# Antibody Fv design against an HscB homolog

The target is a co-chaperone protein HscB homolog from Gammaproteobacteria.

Target sequence: MNYFELFGLPEQFALDTQTLSDTYRQLQMQFHPDKFASRPERERLQAVQRAAQINDAFTTLKQPLARAEYLLSLHGTDIRAEQQTLKDPLFLMQQMEWREQLEAIPGADDVFGAILAFDRELAQVSAELFGELERQLDTGQWDAAADAVRKLKFMTKLHAELERLEDAQQEL

Starting Fv, numbered sequentially along each chain: VH: EVQLVQSGAEVKKPGASVKVSCKASGYTLKLLYVYWVRQAPGQGLEWIGEIYPKDGETNFNEKFKSRATLTVDTSTSTAYLELSSLRSEDTAVYYCARRRLGFYWGQGTLVTVSS VL: DIQMTQSPSSLSASVGDRVTITCKASQNIDMLLAWFQQKPGKAPKGLIYSAMYLQSGVPSRFSGSGSGTDFTLTISSLQPEDFATYYCQQTDSTPYTFGQGTKVEIK

The predicted pose of the binder on its target:
């Protein structure tokens, strides 16, 4: 039983977050450990295992990147286990440009303005990548979807570097 | 860490003006966008406008554009909101906030407009 | 103006519950969305910026997700201090509009 089946959801990237949350709450009530406190040890262990399974499924399905990785794994693509590198040469060139822009920020005339402008660019690109990811998963383009996930992981890493840079400026 | 400290509560009559101050303590105000928000009693948050201290450029919610003035005194690291032609519906807590990657808020200034 | 619609308007929950609040934008705002917490009589407190990034000093039980028009704030294990009103705000284009708020109350 996969996570989508556990929640009674269609196996797809798009989902209704309200429905996901409501279903999670119902499952929590049904398998809450307190309901099994006076039960035999076997039943208590089963309830704990089911509660953990429900929590793992919710954690995975509520987060778009984790949901995408999970969907890819259901279709035989494991972006973590393979030595596959990102295969978009234009994006690789863009990575180099973004790193150069990031490194130049401390020397900018308006450092915090440059930080906010860079954050806005990263937000725009990330939103476009999520849109492409959804389309690729919905149309079974698993290799392209795996690359979109890799690109989004890079965007997250780059944003973390921007946060560290901002923190360094505030230490003053 | 930068803190935003706002001026004290004010009581005004309809038709008057109010000027609320927002002083940044810490390192620099000039590197930040300052924006203003208000909250009427029991209501949600309403964005008024923003000012970029480096060049003084402002953007306003059209609702307030004709009555609101935003200024900055960089020598004192203080931003100001002035709201004219006050009405009873302008009774609210007025907040300043500074924008970085995240948002940091002043403590608020209650402005009461009553006859 | 971009309209922001939060759901639900209020909810009741117990300490330890996982709470989820949604925010829907009337048009694409990429990931330019912030989440705020406000307790009665207090200034708002920033929680999440750019849809998913936790502000410094905010507990890790808070998380954000979403892009485009649909966004979610999650509190993984509700604490007594988390009973408050939560607001989203789009930060894409002026005027930077807020959602109407979601009041989280003790059950």
């Amino acid at each position: 039983m996969n996570y989508f089946e556990l929640f009674g959801l269609p196996e797809q990237f798009a989902l209704d977050t309200q429905t996901l949350s409501d279903t999670y709450r119902q499952l929590q009530m049904q398998f809450h450990p307190d309901k099994f406190a006076s039960r035999p040890e076997r039943e208590r262990l089963q309830a704990v295992q089911r509660a953990a399974q429900i929590n793992d499924a919710f954690t995975t399905l509520k987060q778009p990147l984790a949901r995408a990785e999970y969907l890819l794994s259901l279709h035989g693509t494991d972006i973590r286990a393979e030595q596959q590198t990102l295969k978009d040469p234009l994006f690789l060139m863009q990575q180099m440009e973004w790193r150069e822009q990031l490194e130049a920020i401390p020397g900018a005339d308006d450092v915090f303005g440059a930080i906010l402008a860079f954050d806005r660019e990263l937000a725009q690109v990330s939103a476009e990548l999520f849109g492409e990811l959804e389309r690729q998963l919905d149309t079974g383009q698993w290799d392209a979807a795996a690359d979109a996930v890799r690109k989004l992981k890079f965007m997250t890493k780059l944003h973390a570097e921007l946060e560290r840079l901002e923190d360094a400026q505030q230490e003053l | 860490e930068v803190q935003l400290v706002q001026s004290g509560a004010e009581v005004k009559k309809p038709g008057a003006s109010v000027k609320v101050s927002c002083k940044a303590s810490g390192y620099t105000l000039k590197l930040l966008y300052v924006y203003w928000v208000r909250q009427a009693p029991g209501q949600g948050l309403e964005w008024i406008g923003e000012i970029y201290p480096k060049d003084g450029e402002t953007n306003f919610n059209e609702k307030f554009k004709s009555r609101a003035t935003l200024t900055v005194d960089t020598s004192t690291s203080t931003a100001y909101l002035e709201l004219s032609s006050l009405r009873s519906e302008d009774t609210a807590v007025y907040y300043c906030a500074r924008r970085r990657l995240g948002f940091y808020w002043g403590q608020g200034t209650l402005v009461t407009v009553s006859s | 103006d971009i309209q922001m619609t939060q759901s639900p308007s209020s909810l009741s929950a117990s300490v330890g519950d996982r709470v989820t609040i949604t925010c829907k934008a009337s048009q694409n705002i990429d990931m330019l969305l912030a989440w705020f917490q406000q307790k009665p009589g207090k200034a708002p407190k920033g929680l999440i910026y750019s849809a998913m990034y936790l502000q410094s000093g905010v507990p890790s039980r808070f998380s954000g997700s979403g892009s485009g028009t649909d966004f979610t704030l999650t509190i993984s294990s509700l604490q007594p201090e988390d009973f408050a009103t939560y607001y989203c705000q789009q930060t894409d284009s002026t005027p930077y509009t807020f959602g109407q708020g979601t009041k989280v109350e003790i059950k």

Every structure and binding outcome described here is computed rather than measured.

## Step 1: heavy Y52→K and L101→K, light M31→D and L32→V

With these swaps, the complex is predicted to form far less readily, so the starting Fv remains the working design. The variant has no reliable pose, leaving only the old contacts to interpret. Heavy L101 lies against target I115, D119, L162, E163 and E166, and light M31 against target A123, S126 and F130. Burying charges at these partly nonpolar sites may be costly. Heavy Y52's hydrogen bond to target D110 and light L32's contacts with target R120 and A123 are also at stake, so no single swap can be blamed.

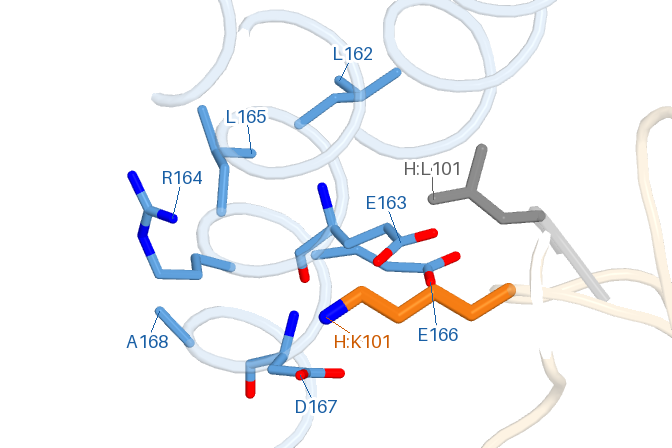
Heavy L101→K, laid onto the earlier pose near target L162, E163 and E166, with the old side chain gray, the new one orange and target residues blue. Dashes in these pictures mark polar contacts in a single prediction; the text counts only contacts that most of the models share.

## Step 2: heavy L31→N

The heavy L31→N variant is expected to bind far more avidly, and it becomes the working design. Both side chains rest against target F112 from CDR-H1, while elsewhere heavy R100 gains a hydrogen bond to the backbone of target E166. A small polar residue may suit this spot near the target's acidic loop, though the contacts hardly explain so large a gain.

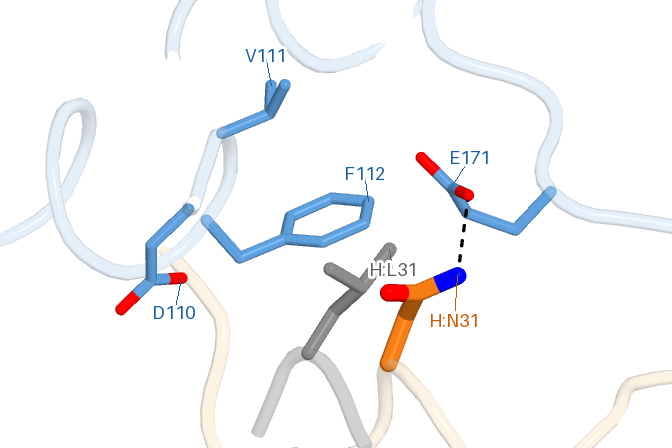
Heavy L31→N beside target D110, V111 and F112.

## Step 3: heavy N31→K, Y52→K and E57→K, light T91→Y

Carrying these swaps, the Fv is predicted to bind about as well as the working design, which stays. Heavy K31 still meets target F112, and heavy K52 replaces a hydrogen bond to target D110 with a salt bridge. Heavy position 57 has no lasting contact either way. Light Y91 keeps the backbone hydrogen bond to target R120. The added positive charge brings no net benefit, although opposing effects could be cancelling.

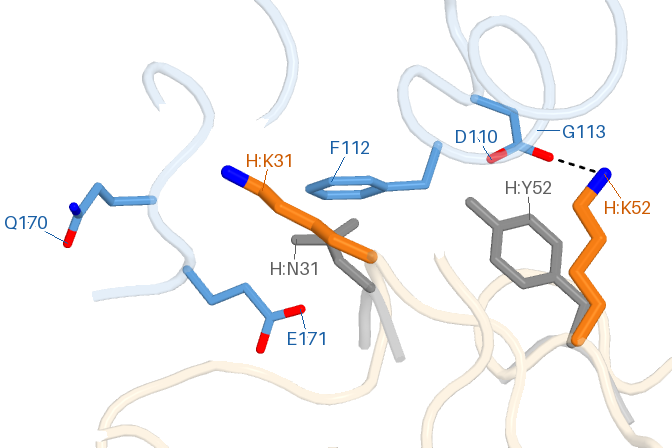
Heavy N31→K and Y52→K near target D110 and F112.

## Step 4: heavy Y33→N

If heavy Y33 becomes asparagine, the complex is expected to form less readily, and the swap is dropped. The CDR-H1 tyrosine rests on target L116, which asparagine only grazes. A short polar side chain probably covers that leucine poorly, and a new contact between heavy K54 and target D109 does not compensate.

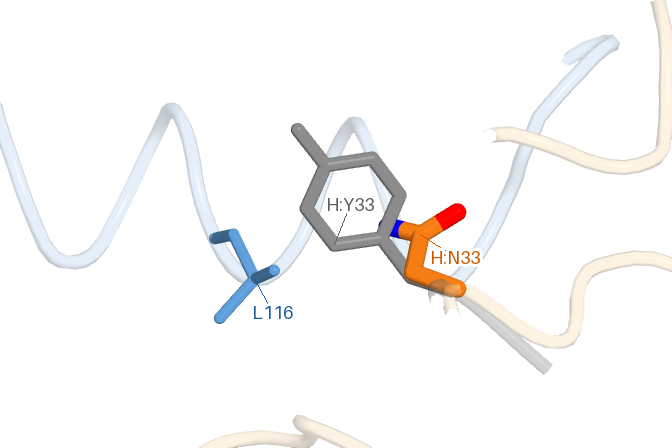
Heavy Y33→N beside target L116.

## Step 5: heavy Y27→R and Y33→V, light Y53→F and T91→N

This variant is predicted to bind far less avidly than the working design and is set aside. It cannot be placed on the target with confidence. Beforehand, heavy Y27 only brushes target Q170, heavy Y33 covers target L116, light Y53 leans on target H159, and light T91's backbone bonds to target R120. Shortening heavy 33 may contribute, as in step 4, but the cause is unresolved.

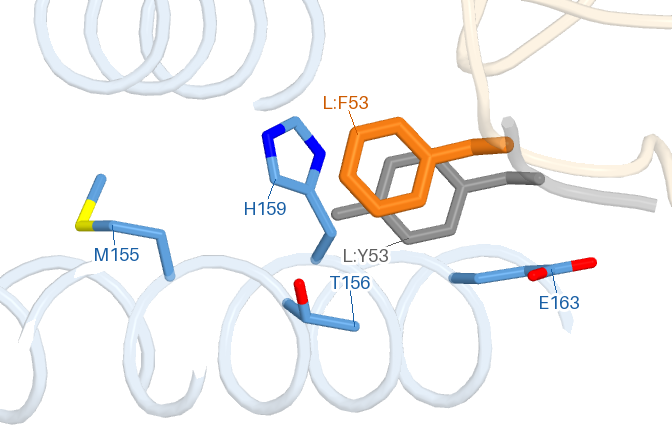
Light Y53→F near target T156, H159 and E163.

## Step 6: heavy N31→E

With heavy N31→E, the Fv is modelled as a weaker binder, so asparagine stays. Glutamate gives up the contact with target F112 and just reaches target D110. Repulsion between the two acids is a plausible cause, consistent with lysine keeping the F112 contact in step 3.

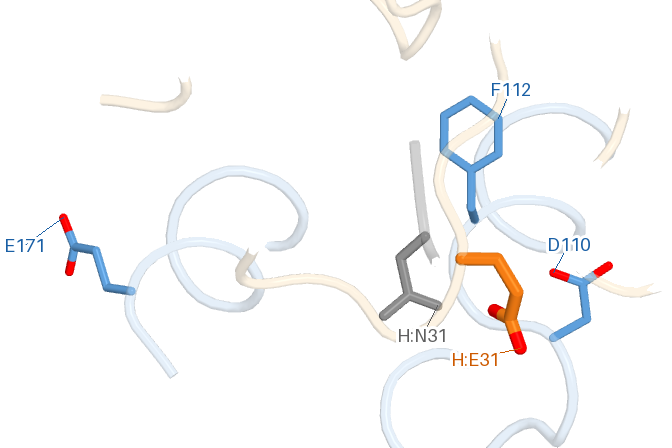
Heavy N31→E near target D110, F112 and E171.

## Step 7: light D92→Y

After light D92→Y, the complex is predicted to form more readily, and the swap joins the working design. This CDR-L3 position loses its salt bridge with target R120 but keeps its backbone hydrogen bond to that residue. Heavy R100 meanwhile gains a salt bridge with target E171. The lost ion pair seems dispensable, perhaps because surface salt bridges often scarcely repay the cost of shedding water.

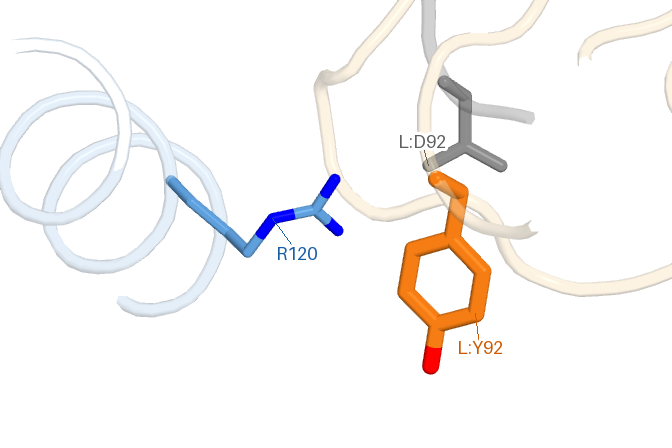
Light D92→Y beside target R120.

## Step 8: heavy Y27→H, R100→V and L101→F, light Y49→S

This combination is expected to bind far less avidly, and the working design is unchanged. No dependable pose emerges. The swaps affect heavy R100's salt bridges with target E166 and E171, heavy L101's seat between target I115 and L162, and light Y49's hydrogen bond to target E163. Heavy Y27's contact with target L172 is also involved. Disturbing so much of one patch may be the problem.

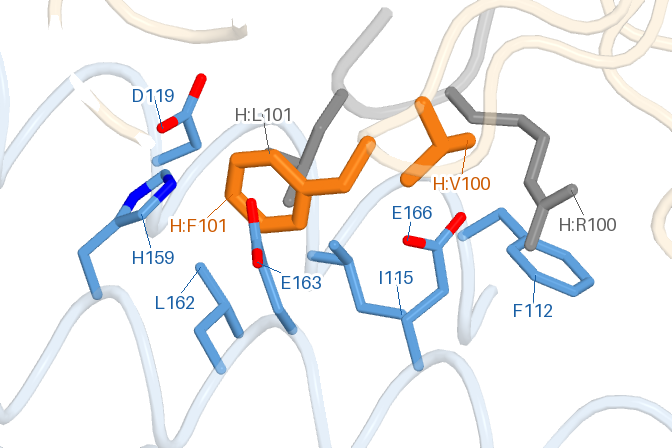
Heavy L101→F and R100→V among target F112, I115, L162 and E166.

## Step 9: light D30→Y

Carrying light D30→Y, the Fv is predicted to bind much like the working design, so the swap is not kept here. Both side chains lie along target Q124 and A127, suggesting a tolerant CDR-L1 position. Heavy Y52 regains a hydrogen bond to target D110, and heavy R99 no longer sits close to the like-charged target R120, without net benefit.

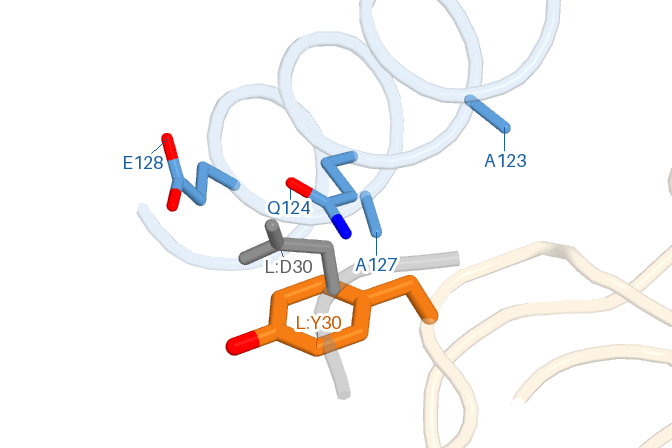
Light D30→Y beside target Q124 and A127.

## Step 10: heavy T28→W and R99→S, light D30→L and L32→Y

With these swaps, the complex is expected to form far less readily, and none is retained. The variant's placement is uncertain. In the working design, heavy T28 skims target L172, heavy R99 lies on target L116, and light D30 meets target Q124 and A127. Light L32 sits against target R120 and A123. Uncovering L116 or crowding A123 with a ring could each contribute.

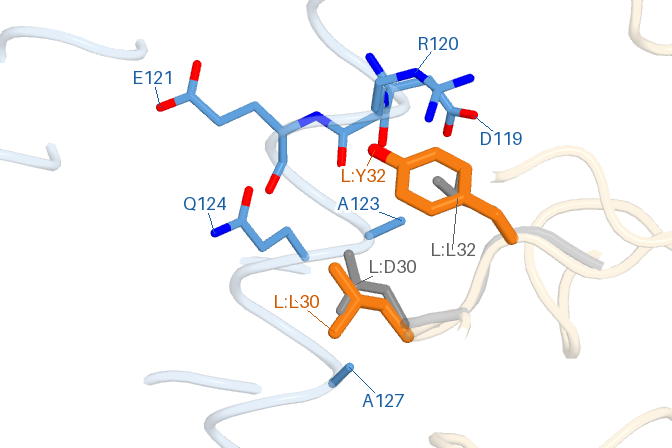
Light L32→Y and D30→L, laid onto the earlier pose near target R120, A123, Q124 and A127.

## Step 11: heavy Y33→L, Y52→N and R100→S, light D30→Y

This variant is predicted to bind more avidly, and all its swaps enter the working design. Heavy N52 hydrogen-bonds to target D110, where the tyrosine had no stable contact at this stage. Heavy S100 hydrogen-bonds to target E166, giving up arginine's salt bridges and its contact with target F112, which heavy L32 now meets. Heavy L33 only grazes target L116, so full coverage from that position is apparently not essential.

Light Y30 keeps the contacts with target Q124 and A127. Heavy R98 loses a salt bridge with target E171, and heavy R99 is again clear of target R120. Light D30→Y was neutral alone, which points toward the heavy swaps without singling one out.

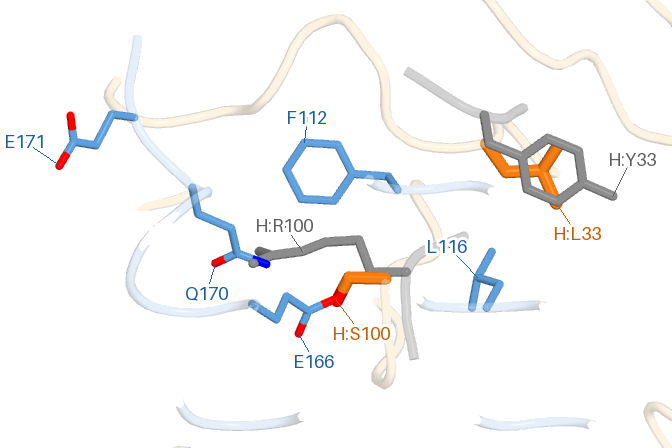
Heavy R100→S and Y33→L near target F112, L116 and E166.

## Step 12: heavy L33→V, R99→F and S100→L, light Y53→W

Carrying these swaps, the Fv is modelled as a far weaker binder than the working design, which stays. Heavy V33 loses touch with target L116, while heavy F99 maintains arginine's contact with it. Heavy L100 spreads over target F112, I115, L116 and E166. Light W53 reaches target T156 and, like light Y49, gains a hydrogen bond to target H159.

However, the hydrogen bonds from heavy S100 and the heavy L101 backbone to target E166 disappear, as does the one from heavy N52 to target D110. The added bulk may displace these polar anchors.

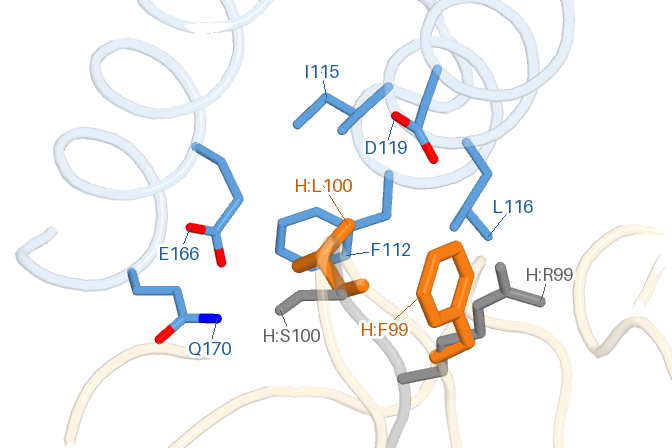
Heavy S100→L and R99→F near target F112, I115, L116 and E166.

## Step 13: light L32→F

If light L32 becomes phenylalanine, the complex is predicted to form far less readily, so leucine stays. The ring still meets target R120 and A123, but light M31 loses A123, and heavy N31 shifts from target F112 to D110. The larger side chain probably nudges the Fv out of its fit.

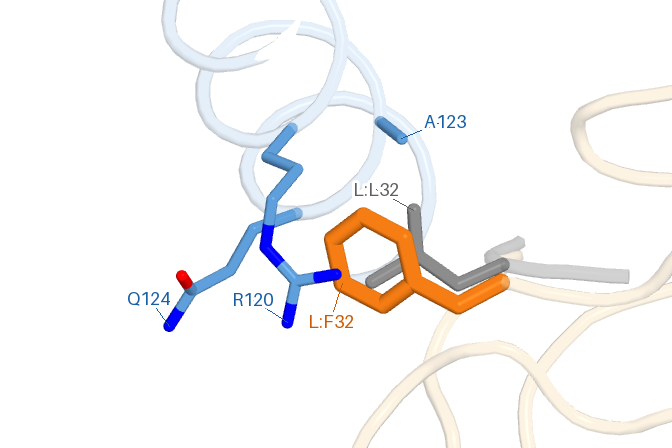
Light L32→F beside target R120, A123 and Q124.

## Step 14: heavy L101→F

The heavy L101→F variant is expected to bind far less avidly and is not kept. Phenylalanine retains leucine's neighbors and the backbone hydrogen bond to target E166. Light Y49 loses target H159, while light Y53 gains a hydrogen bond there and touches target T156, and heavy R98 bonds to target Q170. The contacts do not explain the drop, though the rearrangement suggests a site too tight for a ring.

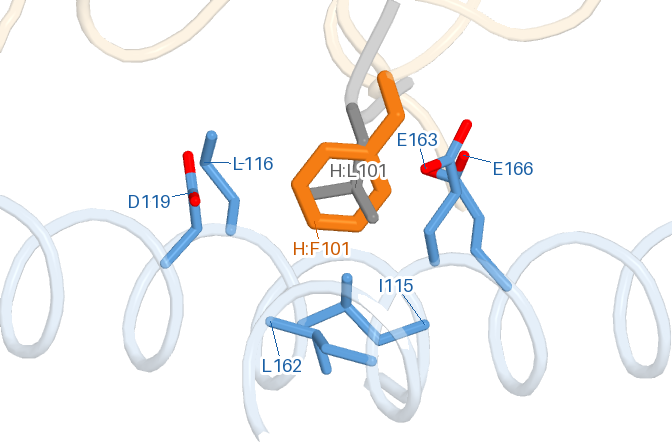
Heavy L101→F among target I115, D119, L162, E163 and E166.

## The resulting design

The best design comes from step 11 and carries heavy L31→N, Y33→L, Y52→N and R100→S with light D30→Y and D92→Y. It is predicted to bind far better than the starting Fv, with a confidently modelled interface.

Final Fv: VH: EVQLVQSGAEVKKPGASVKVSCKASGYTLKNLLVYWVRQAPGQGLEWIGEINPKDGETNFNEKFKSRATLTVDTSTSTAYLELSSLRSEDTAVYYCARRSLGFYWGQGTLVTVSS VL: DIQMTQSPSSLSASVGDRVTITCKASQNIYMLLAWFQQKPGKAPKGLIYSAMYLQSGVPSRFSGSGSGTDFTLTISSLQPEDFATYYCQQTYSTPYTFGQGTKVEIK

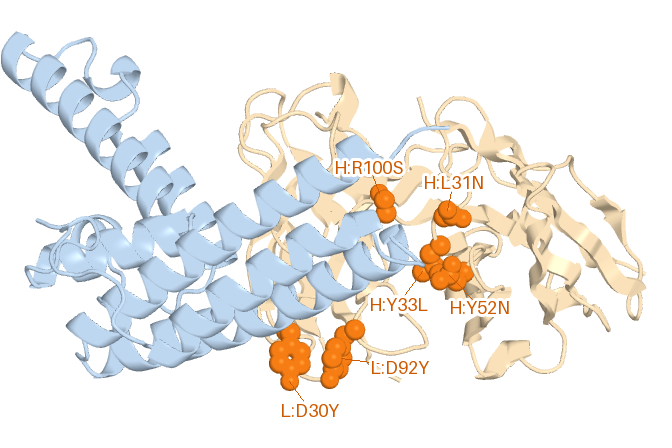
The whole final complex, with the target pale blue, the binder pale orange and side chains that differ from the start as orange spheres.

## What this target wants

The predictions favor leucine at heavy 101, between target I115 and L162, and at light 32, against target R120 and A123. Phenylalanine at either is strongly disfavored. Asparagine is preferred over leucine or glutamate at heavy 31, beside target F112. Small polar residues at heavy 52 and 100 supply hydrogen bonds to target D110 and E166, although their benefit is seen only in combination. Tyrosine is favored over aspartate at light 92, where the backbone holds target R120, while light 30 accepts either.

The best design also keeps heavy R99 on target L116, light M31 on target F130, light S50 bonded to target D119, and light Y49 and Y53 around target H159. None of these is tested alone.

Overall, the predictions favor close fit and preserved hydrogen bonds over extra salt bridges or bulk. They argue against rings at the two key leucines, an acid at heavy 31 and asparagine at heavy 33.